Researcher: The target is ThiS from Moorella, a small sulfur carrier protein, and the binder is a nanobody.

Target sequence: MKVLLNGREEDVPTSVTIEQLLNSKKITPGAVIVVVNSEVVKRELWPDFVIKEQDQVEVIRIVGGG

Starting nanobody: QVQLVESGGGLVQAGASLRLSCAASGSSPSIRVKRVGWYRQAPGKQRELVAAIREVTGSTNYADSVKGRFTISRDRAKNMVYLQMNSLKPEDTAVYYCNFRYIYRATLSSSWGQGTQVTVSS

A model of the two together, with the target as the first chain:
Amino acid sequence: MKVLLNGREEDVPTSVTIEQLLNSKKITPGAVIVVVNSEVVKRELWPDFVIKEQDQVEVIRIVGGG
Amino acid sequence: QVQLVESGGGLVQAGASLRLSCAASGSSPSIRVKRVGWYRQAPGKQRELVAAIREVTGSTNYADSVKGRFTISRDRAKNMVYLQMNSLKPEDTAVYYCNFRYIYRATLSSSWGQGTQVTVSS
């Protein structure tokens, strides 16, 4: 299915969760915040947050010293 | 946001079977179901978990008192949750409530049905 990931269209598996998406891209969970459709999704919800077609997903790296 | 309607309750004799149904409606693009389940409350007692199923993995959890007798199932296409209750006992007498736990606008929420009465006579 098609989603917008950081402003670019990307094909992802249907029924993929935020947790699974980050794992597939080898992203350390503590290193990022995730925003879906302008809402911050807390890390504890990622295993159950199924990404839907045309979701706007932003994965934002947490920068130390911020 | 999620509206739930239970059905299938009634009065039965001990040893009988019943199947409870829960119809969910009120969809939104923002809703992600986390867990669905059944709870029950007998008069004068606290509401207790009977059975739950995690949406993503399909893993189930049952109260010890119902293991081997009750089965929860999920039909995502029809947005239904079922509870098959076999070998019913008088101690299963309660109001049974459907519960959806879901993520809406990145916040964890719950919806409950109105309940359906199950009465098991000896």

Where is the site?

Modeller: It is mostly loop surface. The target offers acidic E39, D48 and D55, basic K52, and nonpolar V41, L45, F49 and V50, with T17 alongside. All three nanobody CDRs reach it. Numbering runs sequentially along each chain, without an antibody scheme. Every structure and binding effect here is computed, not measured.

Researcher: Each trial is compared with the incumbent, the best design so far. The first change is S28→G in CDR1, where the serine only grazes target K52. What happens?

Modeller: The change is predicted to be neutral. Glycine grazes K52 just as lightly, so the serine hydroxyl seems to add little. The starting design remains the incumbent.

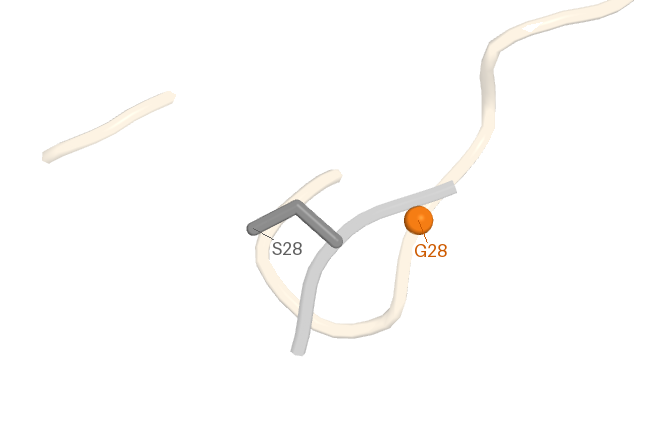
S28→G, with no target residue near enough to draw; in close-ups the old side chain is gray, the new one orange and target residues blue. In every panel, a dashed line is a polar contact in that particular model; the discussion ignores those that don't recur across predictions.

Researcher: In CDR3, A106 rests against target V41. What about A106→L?

Modeller: That variant is expected to be a much weaker binder, and it is dropped. It has no reliable placement on the target, so its contacts are unknown. Leucine is nonpolar like alanine, which suggests a problem of size: there may be room for little more than a methyl group beside V41.

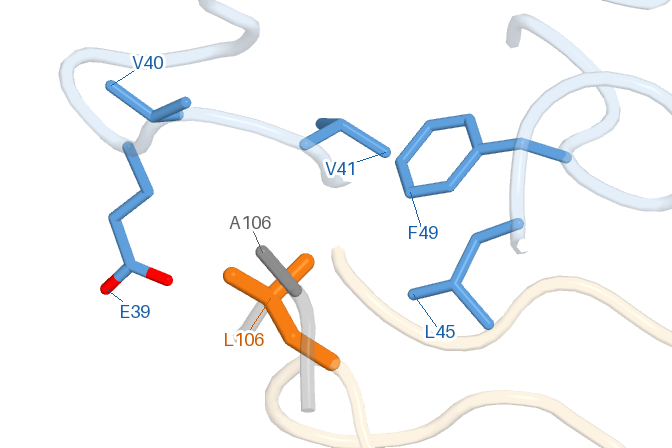
A106→L beside target E39, V40, V41, L45 and F49.

Researcher: V56 in CDR2 lies against target T17 and D48. How does V56→H fare?

Modeller: It is predicted to weaken binding greatly, so valine stays. The complex becomes too uncertain to read. A compact, nonpolar valine may fit snugly between those residues in a way that a larger, polar ring cannot.

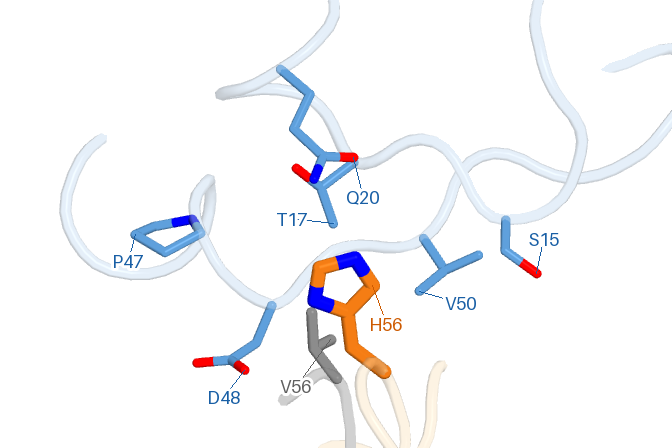
V56→H among target S15, T17, Q20, P47, D48 and V50.

Researcher: R32 in CDR1 leans on target F49, V50 and K52, hydrogen-bonds to the V50 backbone and forms a salt bridge with D55. It also sits near the like charge of K52. What does R32→F do?

Modeller: The variant is predicted to bind far worse and is set aside. No dependable binding mode emerges. Phenylalanine removes the like charge, but its side chain can supply neither the hydrogen bond nor the salt bridge, and those probably matter more.

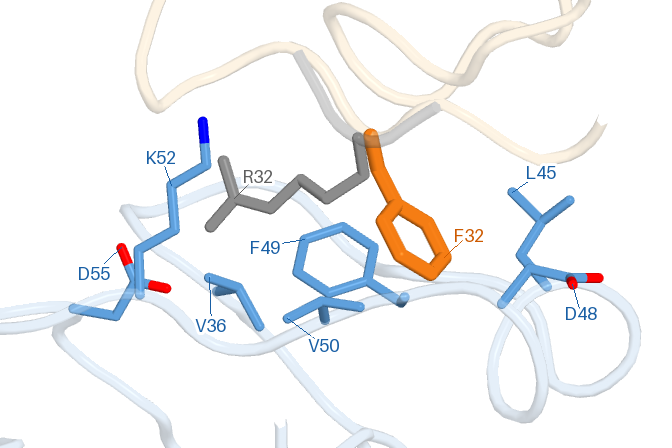
R32→F laid onto the earlier design's pose, with target V36, L45, D48, F49, V50, K52 and D55.

Researcher: Back at V56, against target T17 and D48, what comes of V56→F?

Modeller: This is expected to reduce affinity sharply, and the incumbent stands. The nanobody's position is again unresolved. Phenylalanine keeps the site nonpolar, so hydrophobicity alone is apparently not enough, and valine's size or shape also seems to count.

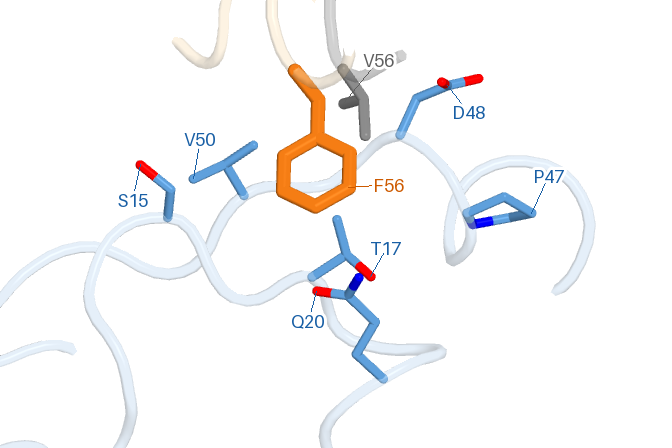
V56→F near target S15, T17, Q20, P47, D48 and V50.

Researcher: K34 in CDR1 lies along target D48 and forms a salt bridge with it. And K34→N?

Modeller: It is predicted to be strongly deleterious, so lysine is retained. There is no trustworthy pose to inspect. Asparagine is shorter and uncharged, and the likely cost is losing both the reach and the charge that pair lysine with D48.

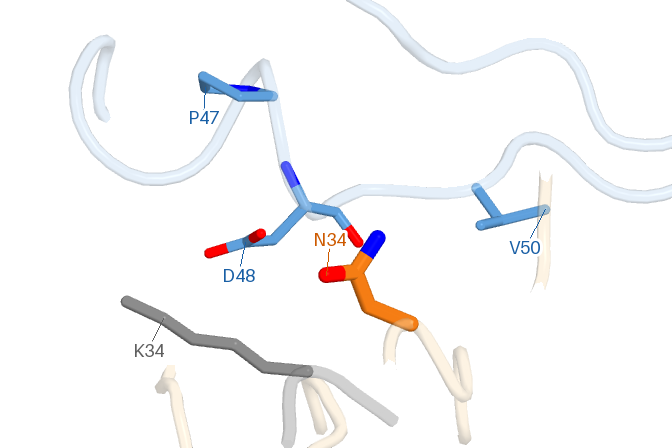
K34→N with target P47, D48 and V50.

Researcher: I31 in CDR1 makes a backbone hydrogen bond to target K52. What is the effect of I31→L?

Modeller: The variant is predicted to bind about as well as the incumbent, which keeps its place. Leucine makes the same hydrogen bond. A main-chain contact can plausibly survive a swap between such similar side chains.

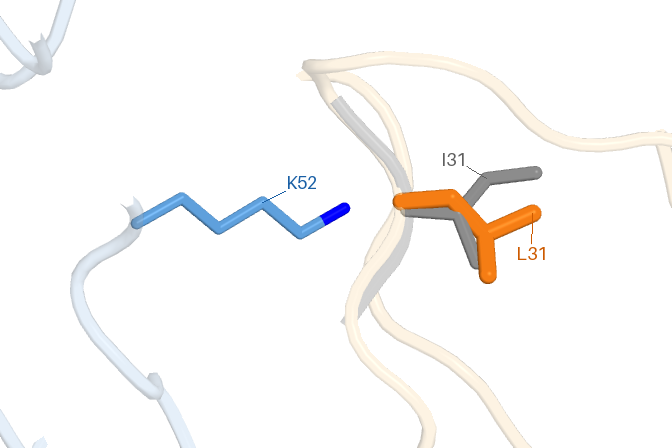
I31→L next to target K52.

Researcher: R54 in CDR2 also forms a salt bridge with target D48. What follows from R54→T?

Modeller: The change is predicted to weaken binding, though less drastically than K34→N, and it is not kept. The docking is uncertain here too. Threonine cannot replace a long, positive side chain, and the two results together suggest that D48 is best met by both its basic partners.

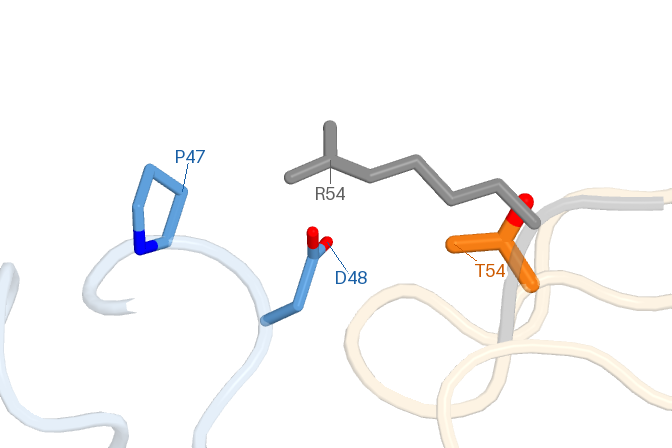
R54→T near target P47 and D48.

Researcher: Take R32 again, with its contacts to target F49, V50, K52 and D55. What about R32→K?

Modeller: Lysine is expected to make a far weaker binder, so arginine stays. The variant finds no convincing pose despite keeping the positive charge. Arginine's broad guanidinium group can donate hydrogen bonds in several directions, and lysine may be unable to serve the V50 backbone and D55 at once.

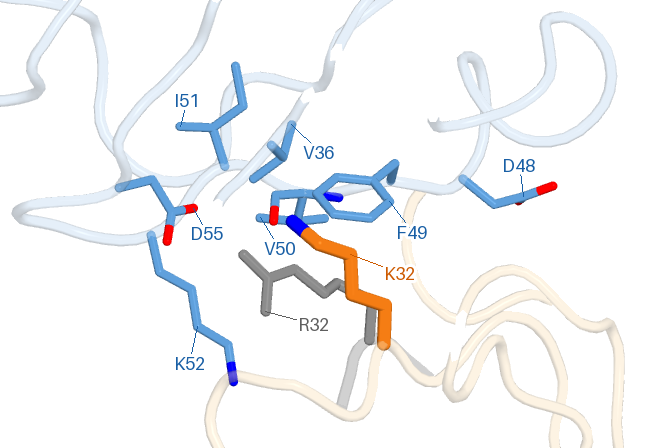
R32→K laid onto the earlier design's pose, with target V36, D48, F49, V50, I51, K52 and D55.

Researcher: V56→R puts a positive charge where valine touches target T17 and D48. How does that turn out?

Modeller: It is predicted to be heavily deleterious and is discarded. No clear arrangement of the complex appears. An acid nearby does not guarantee a useful salt bridge: arginine probably fits valine's space poorly, and binder K34 and R54 already attend to D48.

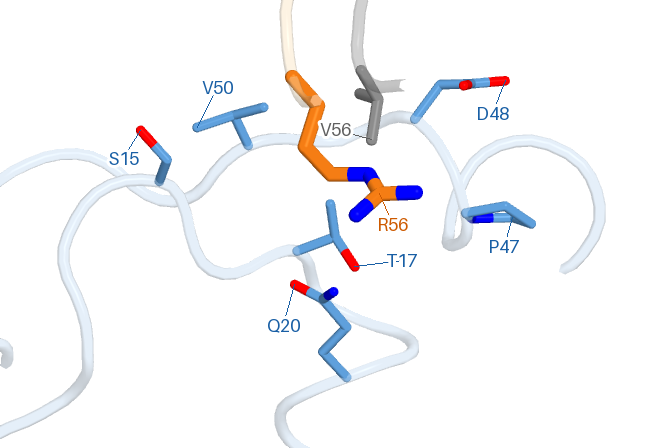
V56→R among target S15, T17, Q20, P47, D48 and V50.

Researcher: S110 in CDR3 has no consistent contact with the target. What does S110→D bring?

Modeller: It is predicted to strengthen binding, and this variant becomes the incumbent. The aspartate has no lasting target contact either, so the contacts do not explain the gain. An indirect effect on the conformation of CDR3 is possible.

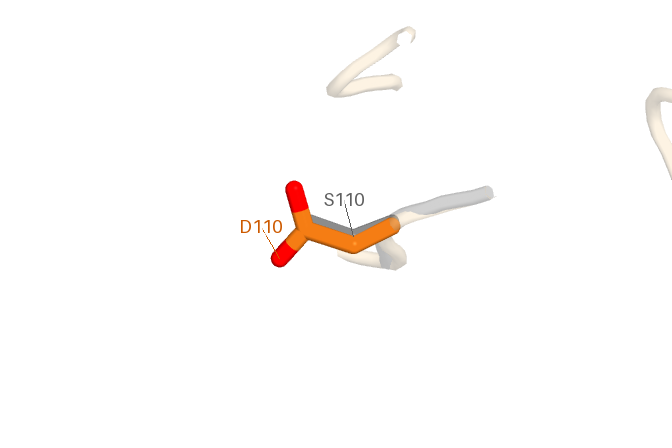
S110→D, with no target residue close enough to be drawn.

Researcher: R105 in CDR3 forms a salt bridge with target E39 in the starting design, but only brushes it in this incumbent. How about R105→K?

Modeller: The prediction is essentially no change in binding, so arginine remains. Lysine brushes E39 in the same way. With so loose a contact, the exact shape of the positive group seems unimportant, in contrast to binder position 32.

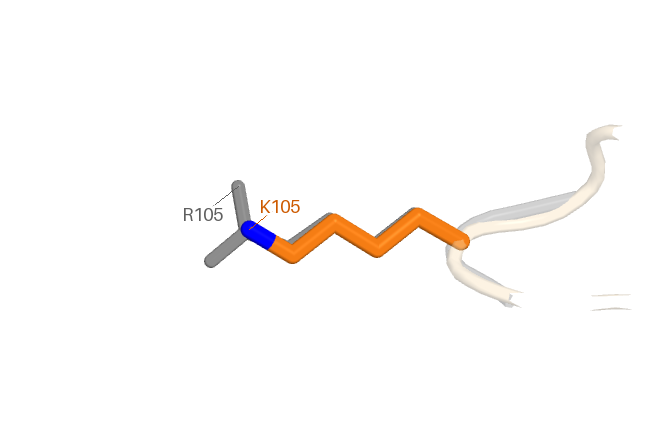
R105→K, with no target residue within drawing range.

Researcher: P29 in CDR1 makes a backbone hydrogen bond to target K52. What happens with P29→H?

Modeller: This change is expected to enhance affinity, and it joins D110 in a new incumbent. Histidine preserves the hydrogen bond and also settles against K52. That added contact along the lysine is a likely source of the gain.

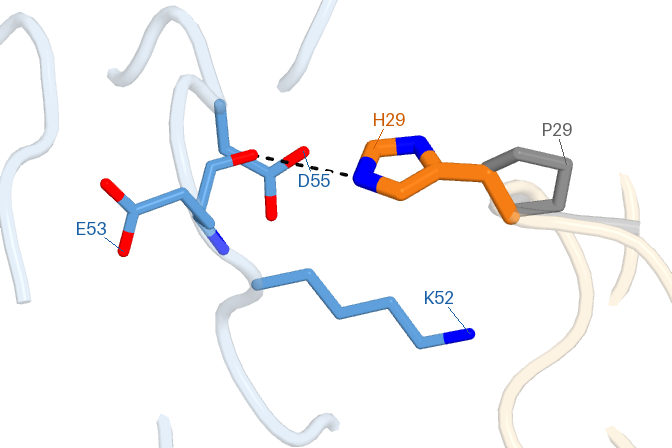
P29→H beside target K52, E53 and D55.

Researcher: V33 in CDR1 makes only glancing contact with target D48. And V33→I?

Modeller: It is predicted to be neutral and is not carried forward. Isoleucine is just as marginal to D48, so its extra carbon seems to find little to do. Elsewhere, binder R105 regains its salt bridge with target E39, without a clear benefit overall.

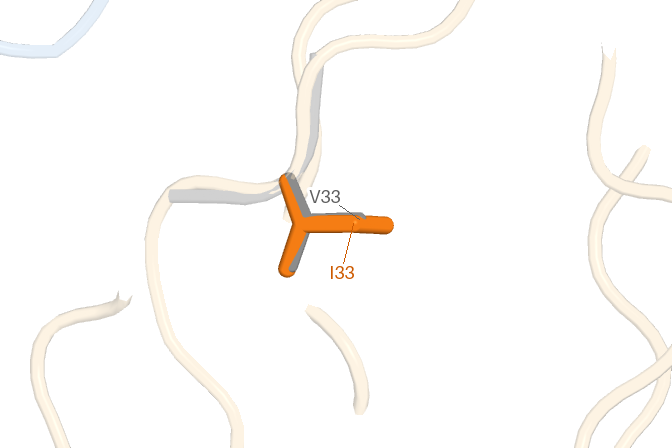
V33→I, with no target residue near enough to show.

Researcher: What if V56, still against target T17 and D48, takes the change V56→N?

Modeller: The variant is predicted to bind much worse, and valine is kept. Its pose cannot be pinned down. Asparagine is fairly close to valine in size, so bulk alone is unlikely to explain this position. Taken with histidine, phenylalanine and arginine, it suggests a need for something both compact and nonpolar, perhaps with valine's branching near the backbone.

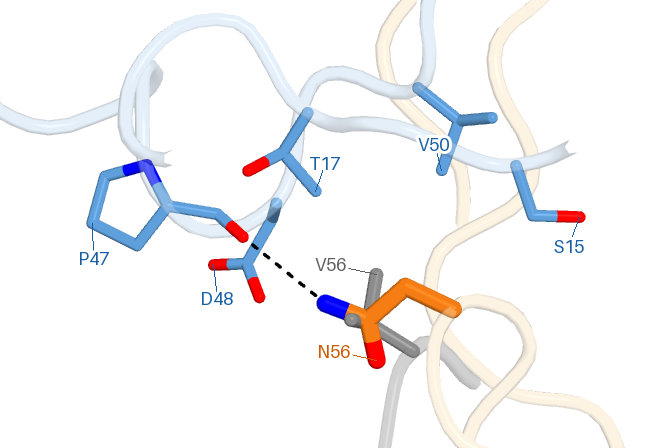
V56→N near target S15, T17, P47, D48 and V50.

Researcher: Y104 in CDR3 makes no persistent contact with the target. What is the result of Y104→D?

Modeller: It is predicted to be beneficial, giving an incumbent with H29, D104 and D110. The aspartate itself stays off the target, but its neighbours' contacts shift. Binder R105 now lies against target E39 and forms the salt bridge, while binder I103 loses contact with target D48. The loop may be better seated. The salt bridge alone is a doubtful explanation, since it also appears with the neutral V33→I.

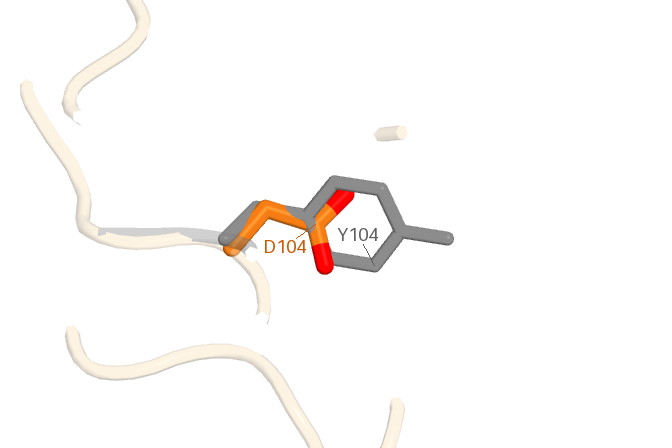
Y104→D, with no target residue close enough to appear.

Researcher: In this incumbent, H29 rests on target K52, keeps the backbone hydrogen bond to it, and also hydrogen-bonds to target D55. What does the reversal H29→P do?

Modeller: Restoring proline is expected to reduce affinity, so histidine stays. Only the backbone hydrogen bond to K52 survives. The comparison isolates position 29 again and supports the inference that the histidine side chain contributes through its own contacts.

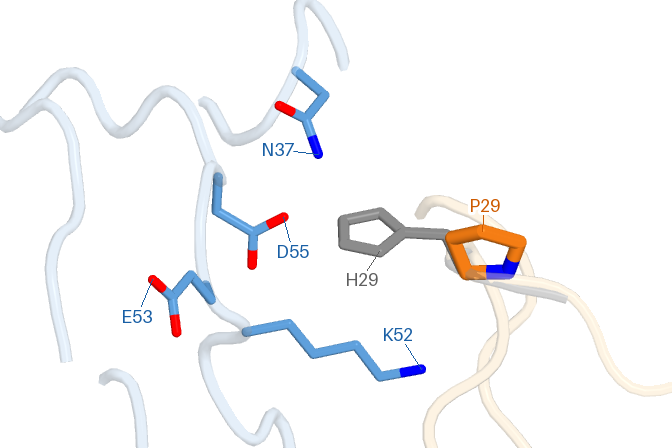
H29→P with target N37, K52, E53 and D55.

Researcher: R32 now lies against target F49 and K52, still bonding to the V50 backbone and D55. What about R32→M?

Modeller: A much weaker binder is expected, and the incumbent holds. The variant has no well-defined position on the target. Methionine resembles arginine's flexible stalk but lacks its charged, hydrogen-bonding tip. Together with phenylalanine and lysine, this suggests that neither nonpolar contact nor charge is sufficient without the guanidinium group.

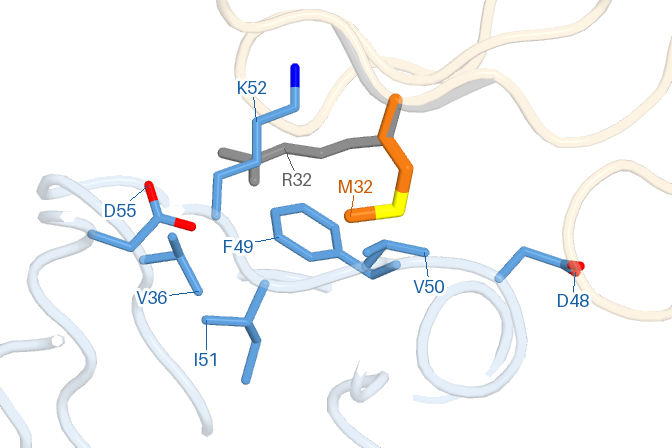
R32→M laid onto the earlier design's pose, with target V36, D48, F49, V50, I51, K52 and D55.

Researcher: Which design is best overall?

Modeller: The one carrying P29→H, Y104→D and S110→D. It is predicted to bind far better than the starting nanobody, and its modelled interface is confident.

Final nanobody: QVQLVESGGGLVQAGASLRLSCAASGSSHSIRVKRVGWYRQAPGKQRELVAAIREVTGSTNYADSVKGRFTISRDRAKNMVYLQMNSLKPEDTAVYYCNFRYIDRATLSDSWGQGTQVTVSS

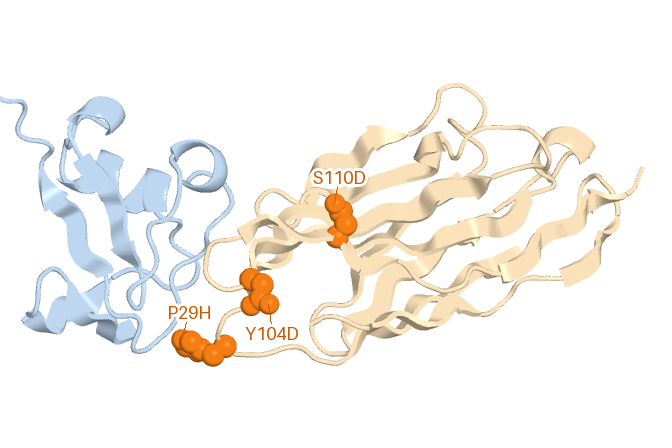
The whole final complex, with the target pale blue, the binder pale orange and side chains that differ from the start as orange spheres.

Researcher: So what does this target want from a binder?

Modeller: The predictions favor long, basic side chains facing its acids. Binder R32 pairs with target D55 while bonding to the V50 backbone and lying against F49 and K52. Binder K34 and R54 converge on target D48, with R54 also bonding to the P47 backbone. Binder R105 meets target E39, although lysine does about as well when that contact is loose.

Target K52 takes backbone hydrogen bonds from binder positions 28, 29 and 31. Positions 28 and 31 tolerate the modest changes tried, while 29 favors histidine over proline, probably for its contacts with K52 and D55.

The predictions also favor small nonpolar residues at two spots: binder V56 against target T17 and D48, and binder A106 against target V41. Binder I103 covers target L45 and F49, and binder L108 also touches L45, though neither is varied here. Aspartate is favored at binder positions 104 and 110, apparently for indirect reasons.

What the predictions disfavor is replacing binder R32, even with lysine, trading K34 or R54 for short uncharged residues, adding bulk at 106, or making 56 larger or more polar.